A phenylalanine in a loop, between a strand and a pair of prolines, was the landmark of this site on the DUF2249 domain-containing protein from a Dehalococcoidia bacterium. The binder was a nanobody.

Target: MTDAREVDLRGIDLSQLVAHAQLVIDAATAGEHLLVLADHQVVLTYLVPTAATNGLRCRFGPPDGGVWRVELSPRQKPASAEPDAGKE

Starting nanobody: QVKLEESGGGSVQTGGSLRLTCAASGRTSTIHIMGWFRQAPGKEREFVSGIDRYLIPTGYADSVKGRFTISRDNAKNTVDLQMNSLKPEDTAIYYCAADLSREVSLEPEDWDYWGQGTQVTVSS

In silico complex, binder last:
Amino acid sequence: MTDAREVDLRGIDLSQLVAHAQLVIDAATAGEHLLVLADHQVVLTYLVPTAATNGLRCRFGPPDGGVWRVELSPRQKPASAEPDAGKE
Amino acid sequence: QVKLEESGGGSVQTGGSLRLTCAASGRTSTIHIMGWFRQAPGKEREFVSGIDRYLIPTGYADSVKGRFTISRDNAKNTVDLQMNSLKPEDTAIYYCAADLSREVSLEPEDWDYWGQGTQVTVSS
């Protein structure tokens, strides 16, 4: 369950960015944990805000070798009840 | 410790512009995302815009897209919000916020540091 499925969006036709991003967003919303690879900043500029608006956890760091790695997953509730404590 | 200080608030007429600046001090190297929230009277604090250390915008609220632009200067440790075409609905206290994690969130409770807020008032 904690293993992320890799989704490679490097080299995609940017005219199809929205379609690719929607498939990724749908999978994460359905409960999948995804690691998205991208080699163009515009992919992040679309994907990151879109994931956040859809209530997903979205985490990314600096590019490494020109590749951005974006982690997407459902926003989890802590396993214990009353989940508002312990952020960060 | 991180300290955030907002400036640039004030009163303008509908259609006017304001530029807000947030200056971060202290352990600023630990900040990954900086952003702005706002709170109108009687409403909950809502996300306005954010930007990460690598200058990727993390989002804009739908109500401000096309009118507000966020920018960040890592050398000065500042984030600016350029607000154009202001409407009465933009009247609120605007808060600068900092998130030390790389996790993008629109929820106020996920942000670690906050400024004291600056009032923006947009008249008829």
């Amino acid at each position: 369950m904690t293993d992320a499925r890799e989704v490679d969006l490097r080299g995609i036709d940017l005219s199809q960015l929205v379609a690719h991003a929607q498939l990724v967003i749908d999978a994460a919303t359905a409960g999948e944990h995804l690691l998205v690879l991208a080699d163009h900043q515009v992919v992040l500029t679309y994907l990151v805000p879109t994931a956040a608006t859809n209530g997903l956890r979205c985490r990314f760091g600096p590019p490494d070798g020109g590749v951005w790695r974006v982690e997407l997953s459902p926003r989890q509730k802590p396993a214990s009840a009353e989940p508002d404590a312990g952020k960060e | 410790q991180v300290k955030l200080e907002e400036s640039g608030g004030g009163s303008v007429q509908t259609g006017g512009s304001l530029r807000l600046t947030c200056a971060a001090s202290g352990r600023t190297s630990t900040i990954h995302i900086m952003g702005w929230f706002r709170q109108a009277p009687g409403k909950e604090r809502e996300f306005v815009s954010g930007i990460d250390r690598y200058l990727i915008p993390t989002g804009y609220a739908d109500s401000v897209k096309g009118r507000f632009t966020i920018s960040r200067d890592n050398a000065k440790n500042t984030v600016d919000l350029q607000m154009n075409s202001l409407k009465p609905e933009d009247t609120a206290i605007y808060y600068c916020a900092a998130d030390l994690s790389r996790e993008v969130s629109l929820e106020p409770e996920d942000w670690d540091y906050w400024g004291q807020g600056t009032q923006v008032t947009v008249s008829s």

All structures and outcomes here were computed, and no affinity was measured. Numbering runs sequentially along each chain, with no antibody scheme. Mutations always refer to the nanobody, and the residues it touched belong to the target. Each variant was compared with the parent sequence, meaning the best design up to that point.

## Variant 1: D52->S

D52 sat in CDR2 of the starting nanobody, which had no reliable docked position. The modelled interaction got much stronger, and this became the parent sequence. S52 rested against target F60, probably because a small, neutral residue suited that aromatic ring better than a carboxylate did.

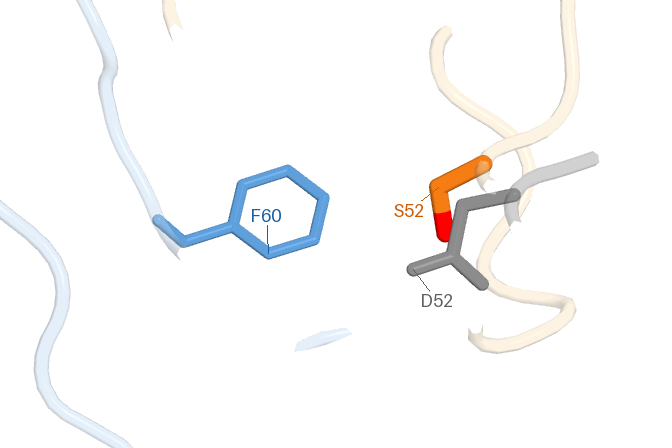
D52->S beside target F60, with the old side chain gray, the new one orange and the target blue. The close-ups each come from a single predicted structure, whose polar contacts are dashed; the text counts only contacts that most of the models share.

## Variant 2: S52->D and E107->R

S52 touched F60, while E107 in CDR3 had no consistent partner. The pair was predicted to be very harmful, and docking became uncertain again. Restoring the aspartate could have explained this alone, so the effect of R107 remained unknown.

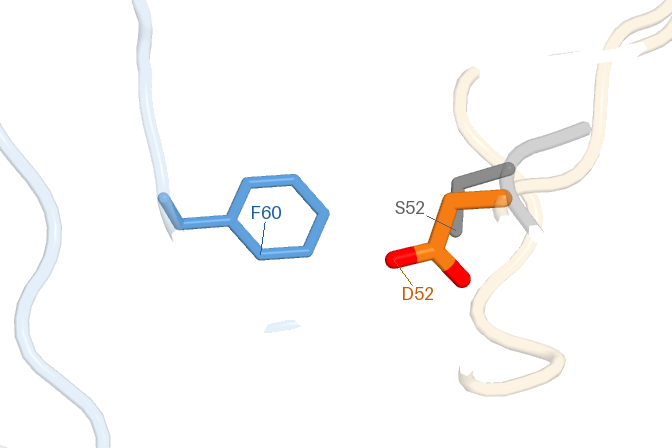
S52->D near target F60.

## Variant 3: T58->I and R102->L

T58 in CDR2 lay against V48 on a target helix. R102 in CDR3 touched R59, F60 and G61, with a backbone-to-backbone hydrogen bond to F60. Together the mutations were predicted to be beneficial, and both entered the parent sequence. Both kept the same partners. Isoleucine plausibly matched the nonpolar V48 better, though this comparison could not divide the credit.

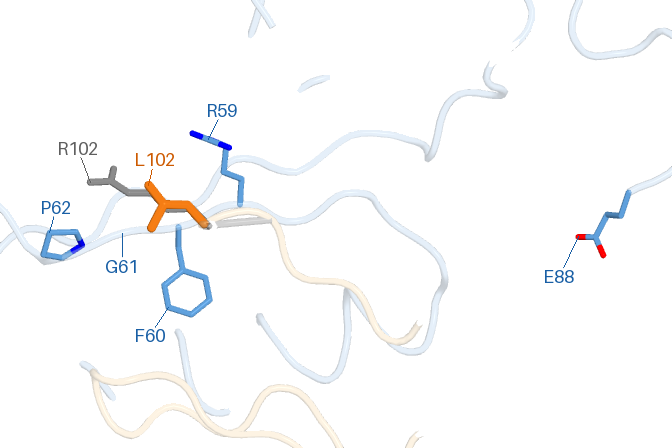
R102->L with target R59, F60, G61, P62 and E88.

## Variant 4: I56->F and L102->W

I56 in CDR2 nestled among Q41, L44, V48, F60 and W68, and L102 lay along R59 to G61. The modelled interaction got much weaker. F56 gained T45 but lost W68, W102 traded R59 for P62, and nanobody Y54 left G61. Either ring may have been too bulky.

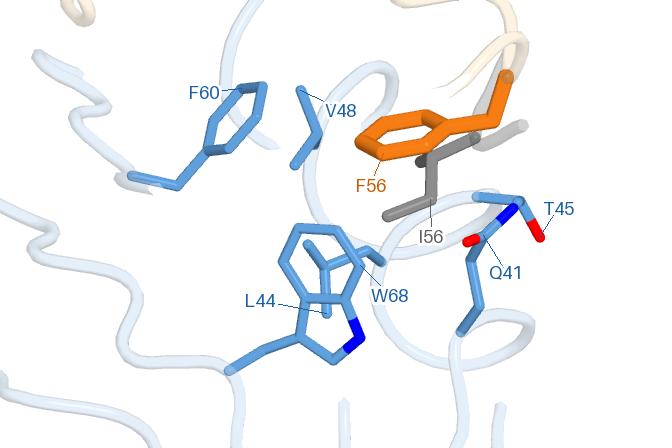
I56->F among target Q41, L44, T45, V48, F60 and W68.

## Variant 5: E103->N

E103 in CDR3 formed a salt bridge with target R57. Its replacement was predicted to be deleterious. N103 hydrogen-bonded to R57 and R59, but a neutral amide apparently could not replace a negative charge beside these arginines.

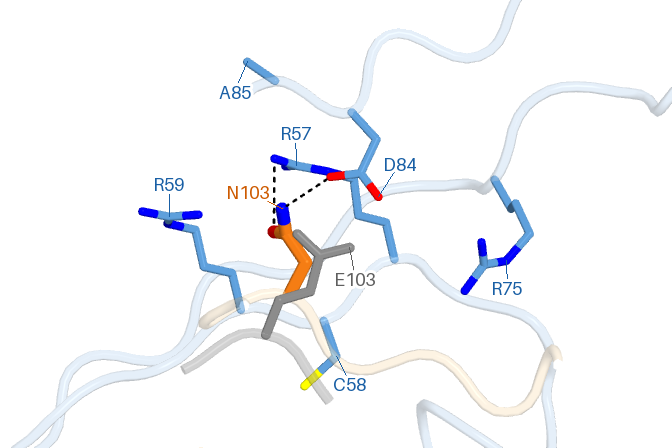
E103->N with target R57, C58, R59, R75, D84 and A85.

## Variant 6: I56->W and L102->W

I56 occupied the hydrophobic patch around L44, V48 and F60, and L102 touched R59 to G61. Two tryptophans were predicted to be very harmful. W56 kept the isoleucine's partners, while W102 swapped R59 for P62. Contacts shifted elsewhere too: nanobody I33 replaced H32 against F60, and V104 replaced I58 against V48. The added bulk seemed to have disturbed the fit.

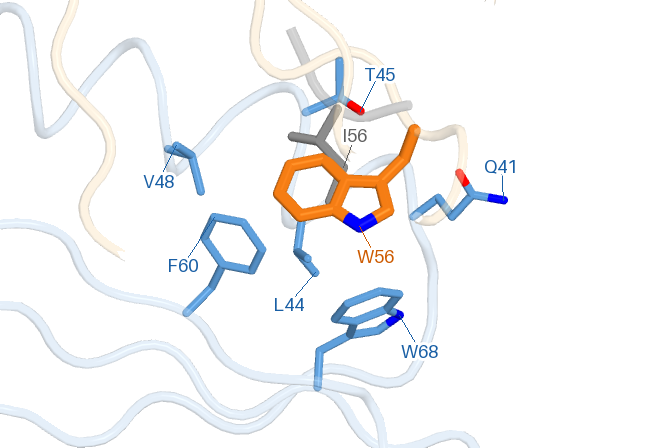
I56->W among target Q41, L44, T45, V48, F60 and W68.

## Variant 7: P57->E and L102->F

Nanobody P57 in CDR2 only grazed T45, V48 and P49, while L102 contacted R59 to G61. This combination weakened the modelled interaction. E57 still brushed V48 and P49, and F102 kept the leucine's contacts, leaving no clear explanation. Removing proline may have loosened CDR2.

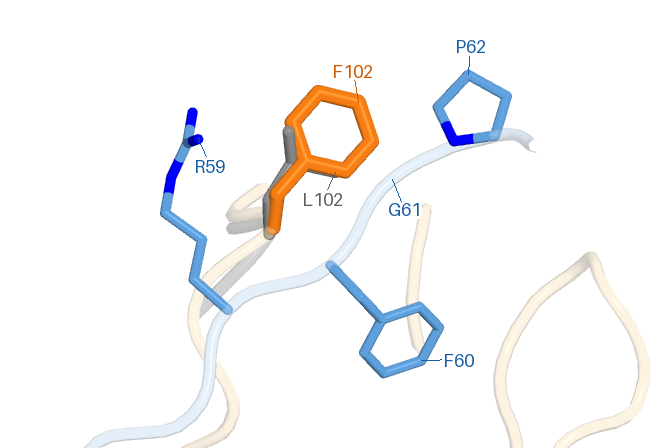
L102->F beside target R59, F60, G61 and P62.

## Variant 8: H32->I

H32 in CDR1 leaned on F60. The mutation was predicted to be neutral, so the parent sequence stayed. I32 found no lasting partner, and nanobody L102 lost its backbone bond to F60. The histidine had probably contributed little.

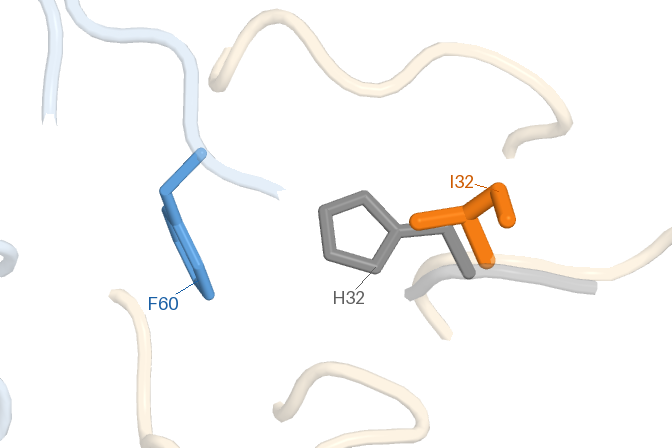
H32->I near target F60.

## Variant 9: Y54->N and I56->S

Y54 in CDR2 made a backbone hydrogen bond to Q41 and touched F60, G61, P62 and W68. I56 filled the neighboring hydrophobic patch. The result was predicted to be strongly deleterious. No dependable docking remained, probably because two small polar residues could not cover this largely nonpolar surface.

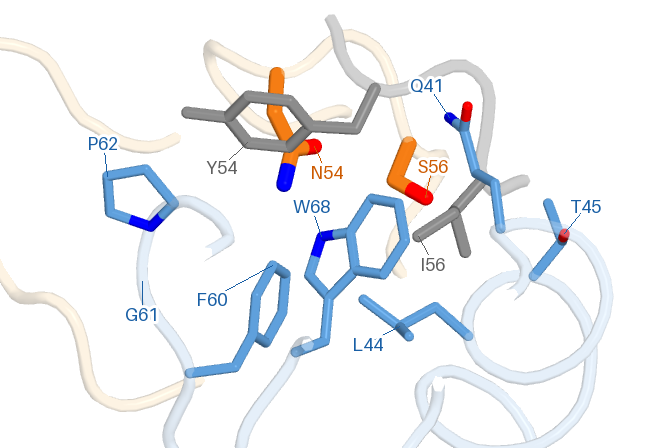
Y54->N and I56->S with target Q41, L44, T45, F60, G61, P62 and W68.

## Variant 10: I58->D

I58 rested on target V48. With aspartate, the modelled interaction got far weaker, and the nanobody had no settled position. A carboxylate against valine would likely shed water without gaining a polar partner.

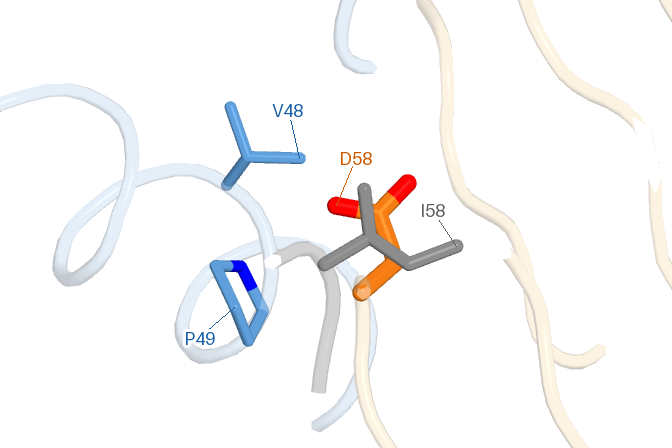
I58->D near target V48 and P49.

## Variant 11: I56->V and G59->L

I56 reached W68 among its other partners, and nanobody G59 in CDR2 skimmed P49. These mutations were predicted to be very harmful. V56 lost W68, and L59 only brushed P49 and T53. Nanobody I58 gained F60, while L106 left target A52. Valine may have been too short, or leucine may have shifted the loops.

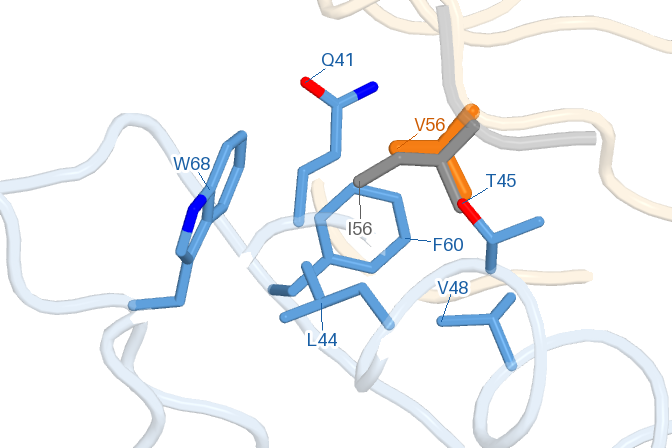
I56->V among target Q41, L44, T45, V48, F60 and W68.

## Variant 12: Y54->V and I56->Q

Both original side chains touched F60 and W68. Replacing them greatly weakened the modelled interaction, leaving no trustworthy complex. Losing the ring, putting an amide into the hydrophobic patch, or both could have been responsible.

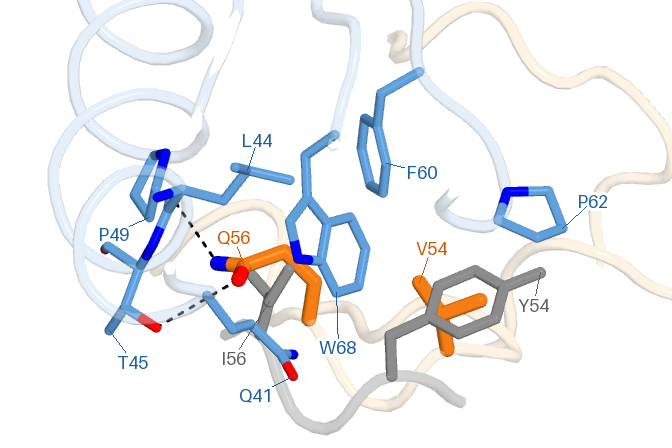
Y54->V and I56->Q with target Q41, L44, T45, P49, F60, P62 and W68.

## Variant 13: L102->R

L102 lay along R59 to G61, bonded to the backbone of F60. Returning to arginine was predicted to be harmless, and the parent sequence kept leucine. R102 made the same contacts, probably using its aliphatic stem. This pointed to T58->I as the source of the gain in variant 3.

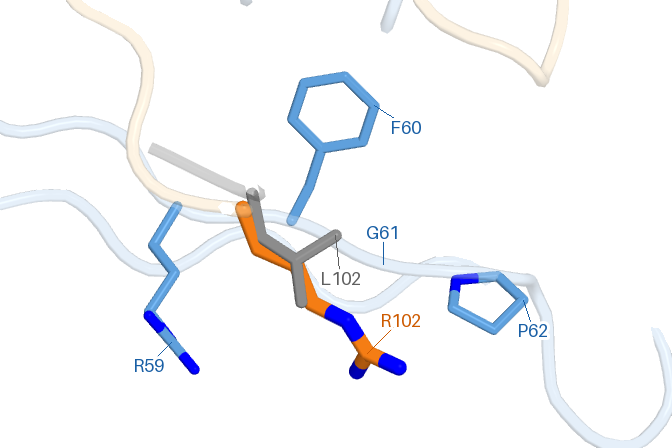
L102->R beside target R59, F60, G61 and P62.

## Variant 14: I56->S

I56 contacted Q41, L44, V48, F60 and W68. Serine alone was predicted to be highly deleterious. S56 retained only Q41, and new contacts from nanobody H32 to the F60 backbone and from E103 to R59 did not compensate. The patch apparently needed hydrophobic filling.

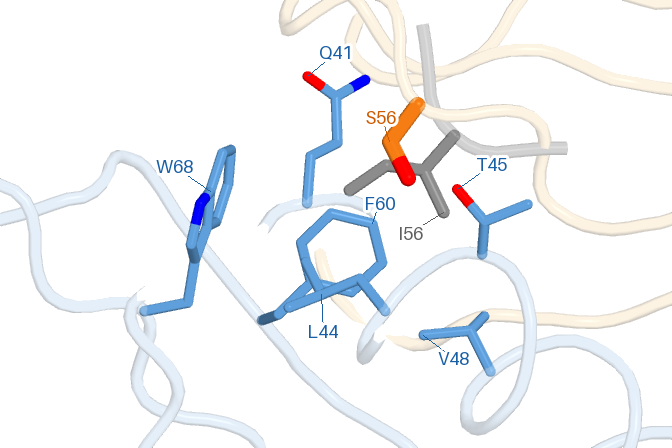
I56->S among target Q41, L44, T45, V48, F60 and W68.

## Variant 15: H32->F and L102->R

H32 and L102 both touched F60. The modelled interaction got weaker. Both replacements kept their partners, but nanobody Y54 lost F60. Since R102 had been neutral alone, F32 was the likelier cause, perhaps by nudging the tyrosine.

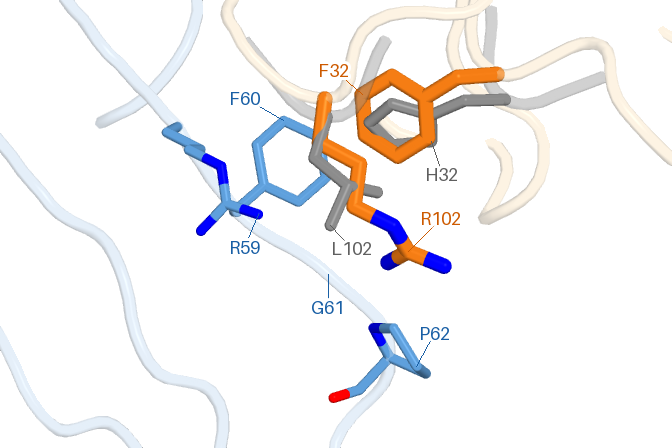
H32->F and L102->R with target R59, F60, G61 and P62.

## Variant 16: L102->G

L102 provided side-chain contact along R59 to G61 and a backbone bond to F60. Glycine was predicted to be harmful. G102 merely grazed C58, R59 and F60, and the bond disappeared. Nanobody S101 gained a backbone hydrogen bond to R59, and E103 shifted from R57 toward a salt bridge with R59. A side chain at 102 probably helped hold CDR3 in register.

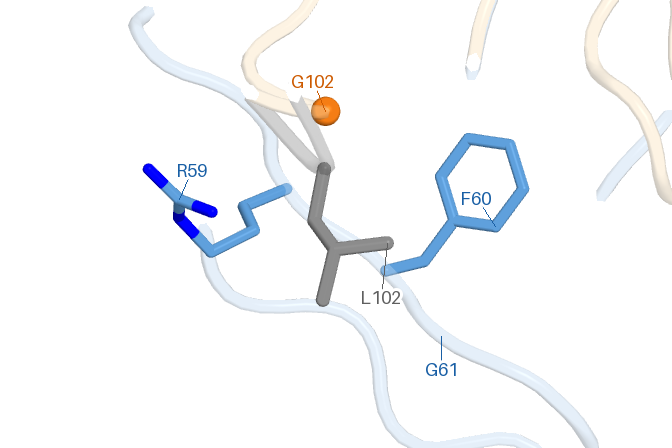
L102->G beside target R59, F60 and G61.

## Variant 17: H32->D and Y54->R

H32 touched F60, while Y54 spanned F60 to P62 and W68 and bonded to Q41. The pair was predicted to be strongly deleterious. D32 had no stable contact, R54 kept only P62 and W68, and nanobody L102 lost its backbone bond. Variant 8 had tolerated similar losses at 32 and 102, which cast suspicion on the missing tyrosine or the new charges.

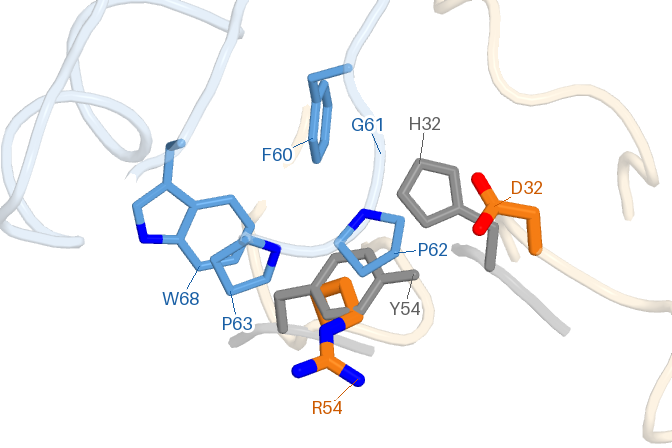
H32->D and Y54->R with target F60, G61, P62, P63 and W68.

## Variant 18: H32->W and D99->L

H32 touched only F60, and D99 in CDR3 had no regular partner. The combination was predicted to be helpful and became the parent sequence. W32 covered F60, G61 and P62 and hydrogen-bonded to the F60 backbone, while nanobody Y54 moved from F60 and G61 toward P63. An indole offers both a broad face and a hydrogen-bond donor, which may explain the gain. L99 made no steady contact, but an indirect contribution could not be excluded.

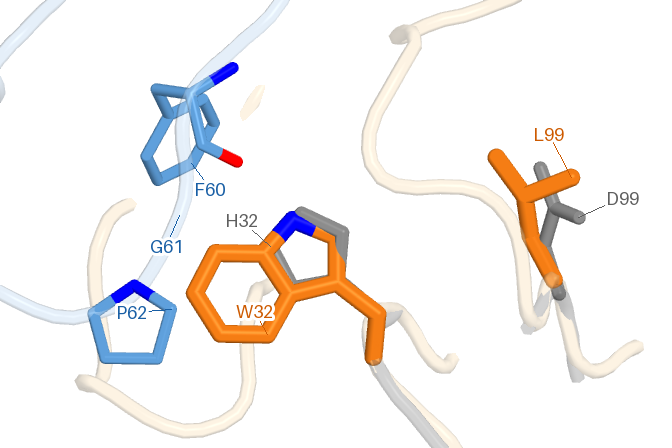
H32->W and D99->L with target F60, G61 and P62.

## Variant 19: L102->V

In the new parent sequence, L102 touched R59 and G61 and bonded to the F60 backbone. Valine made the modelled interaction weaker. V102 kept the bond and touched F60 and G61 but lost R59, suggesting that it lacked the reach of leucine or arginine.

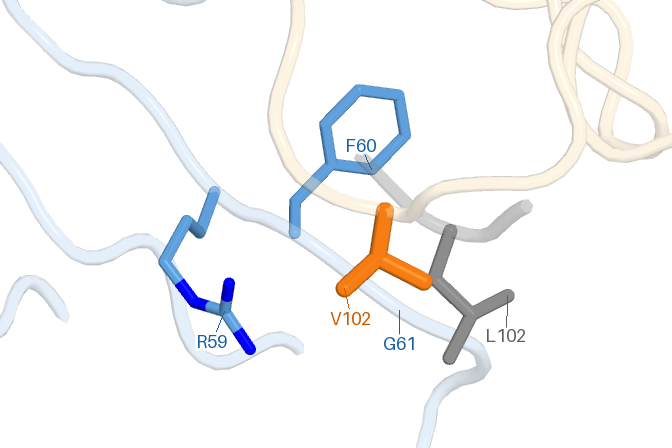
L102->V beside target R59, F60 and G61.

## What the predictions favored

The best design was variant 18, carrying H32->W, D52->S, T58->I, D99->L and R102->L. Its modelled interface was confident, and its predicted interaction was far stronger than the starting nanobody's.

Final nanobody: QVKLEESGGGSVQTGGSLRLTCAASGRTSTIWIMGWFRQAPGKEREFVSGISRYLIPIGYADSVKGRFTISRDNAKNTVDLQMNSLKPEDTAIYYCAALLSLEVSLEPEDWDYWGQGTQVTVSS

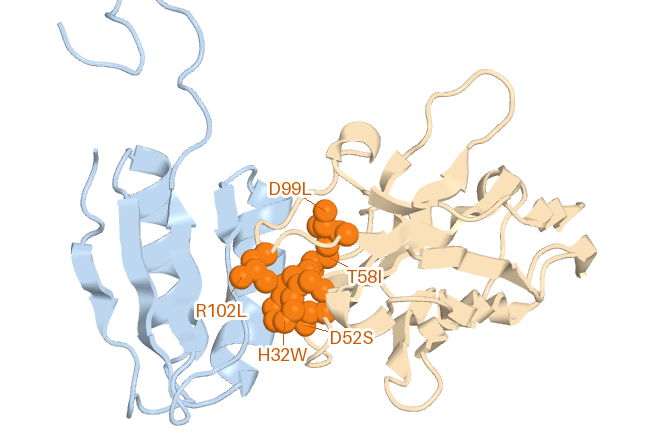
The final complex, with the target pale blue, the nanobody pale orange and side chains that differ from the start as orange spheres.

The predictions favored surrounding target F60 with uncharged side chains. On the nanobody, that meant a small serine at 52, isoleucine at 56 reaching L44, V48 and W68, and another isoleucine at 58 against V48. Y54 covered P62, P63 and W68, and W32 lay along the F60 loop, although neither position's preference was isolated from a second mutation.

In CDR3, the models favored leucine or arginine at 102 and an acidic residue at 103 near target R57. Nanobody L102 and V104 formed backbone bonds to target F60 and C58, and L106 rested on target A52 and T53.

The predictions argued against aspartate at nanobody positions 52 and 58, serine at 56, glycine or valine at 102, and loss of the charge at 103. Larger rings at 56 or 102 and replacements of Y54 also fared poorly, but only paired mutations supported those cautions.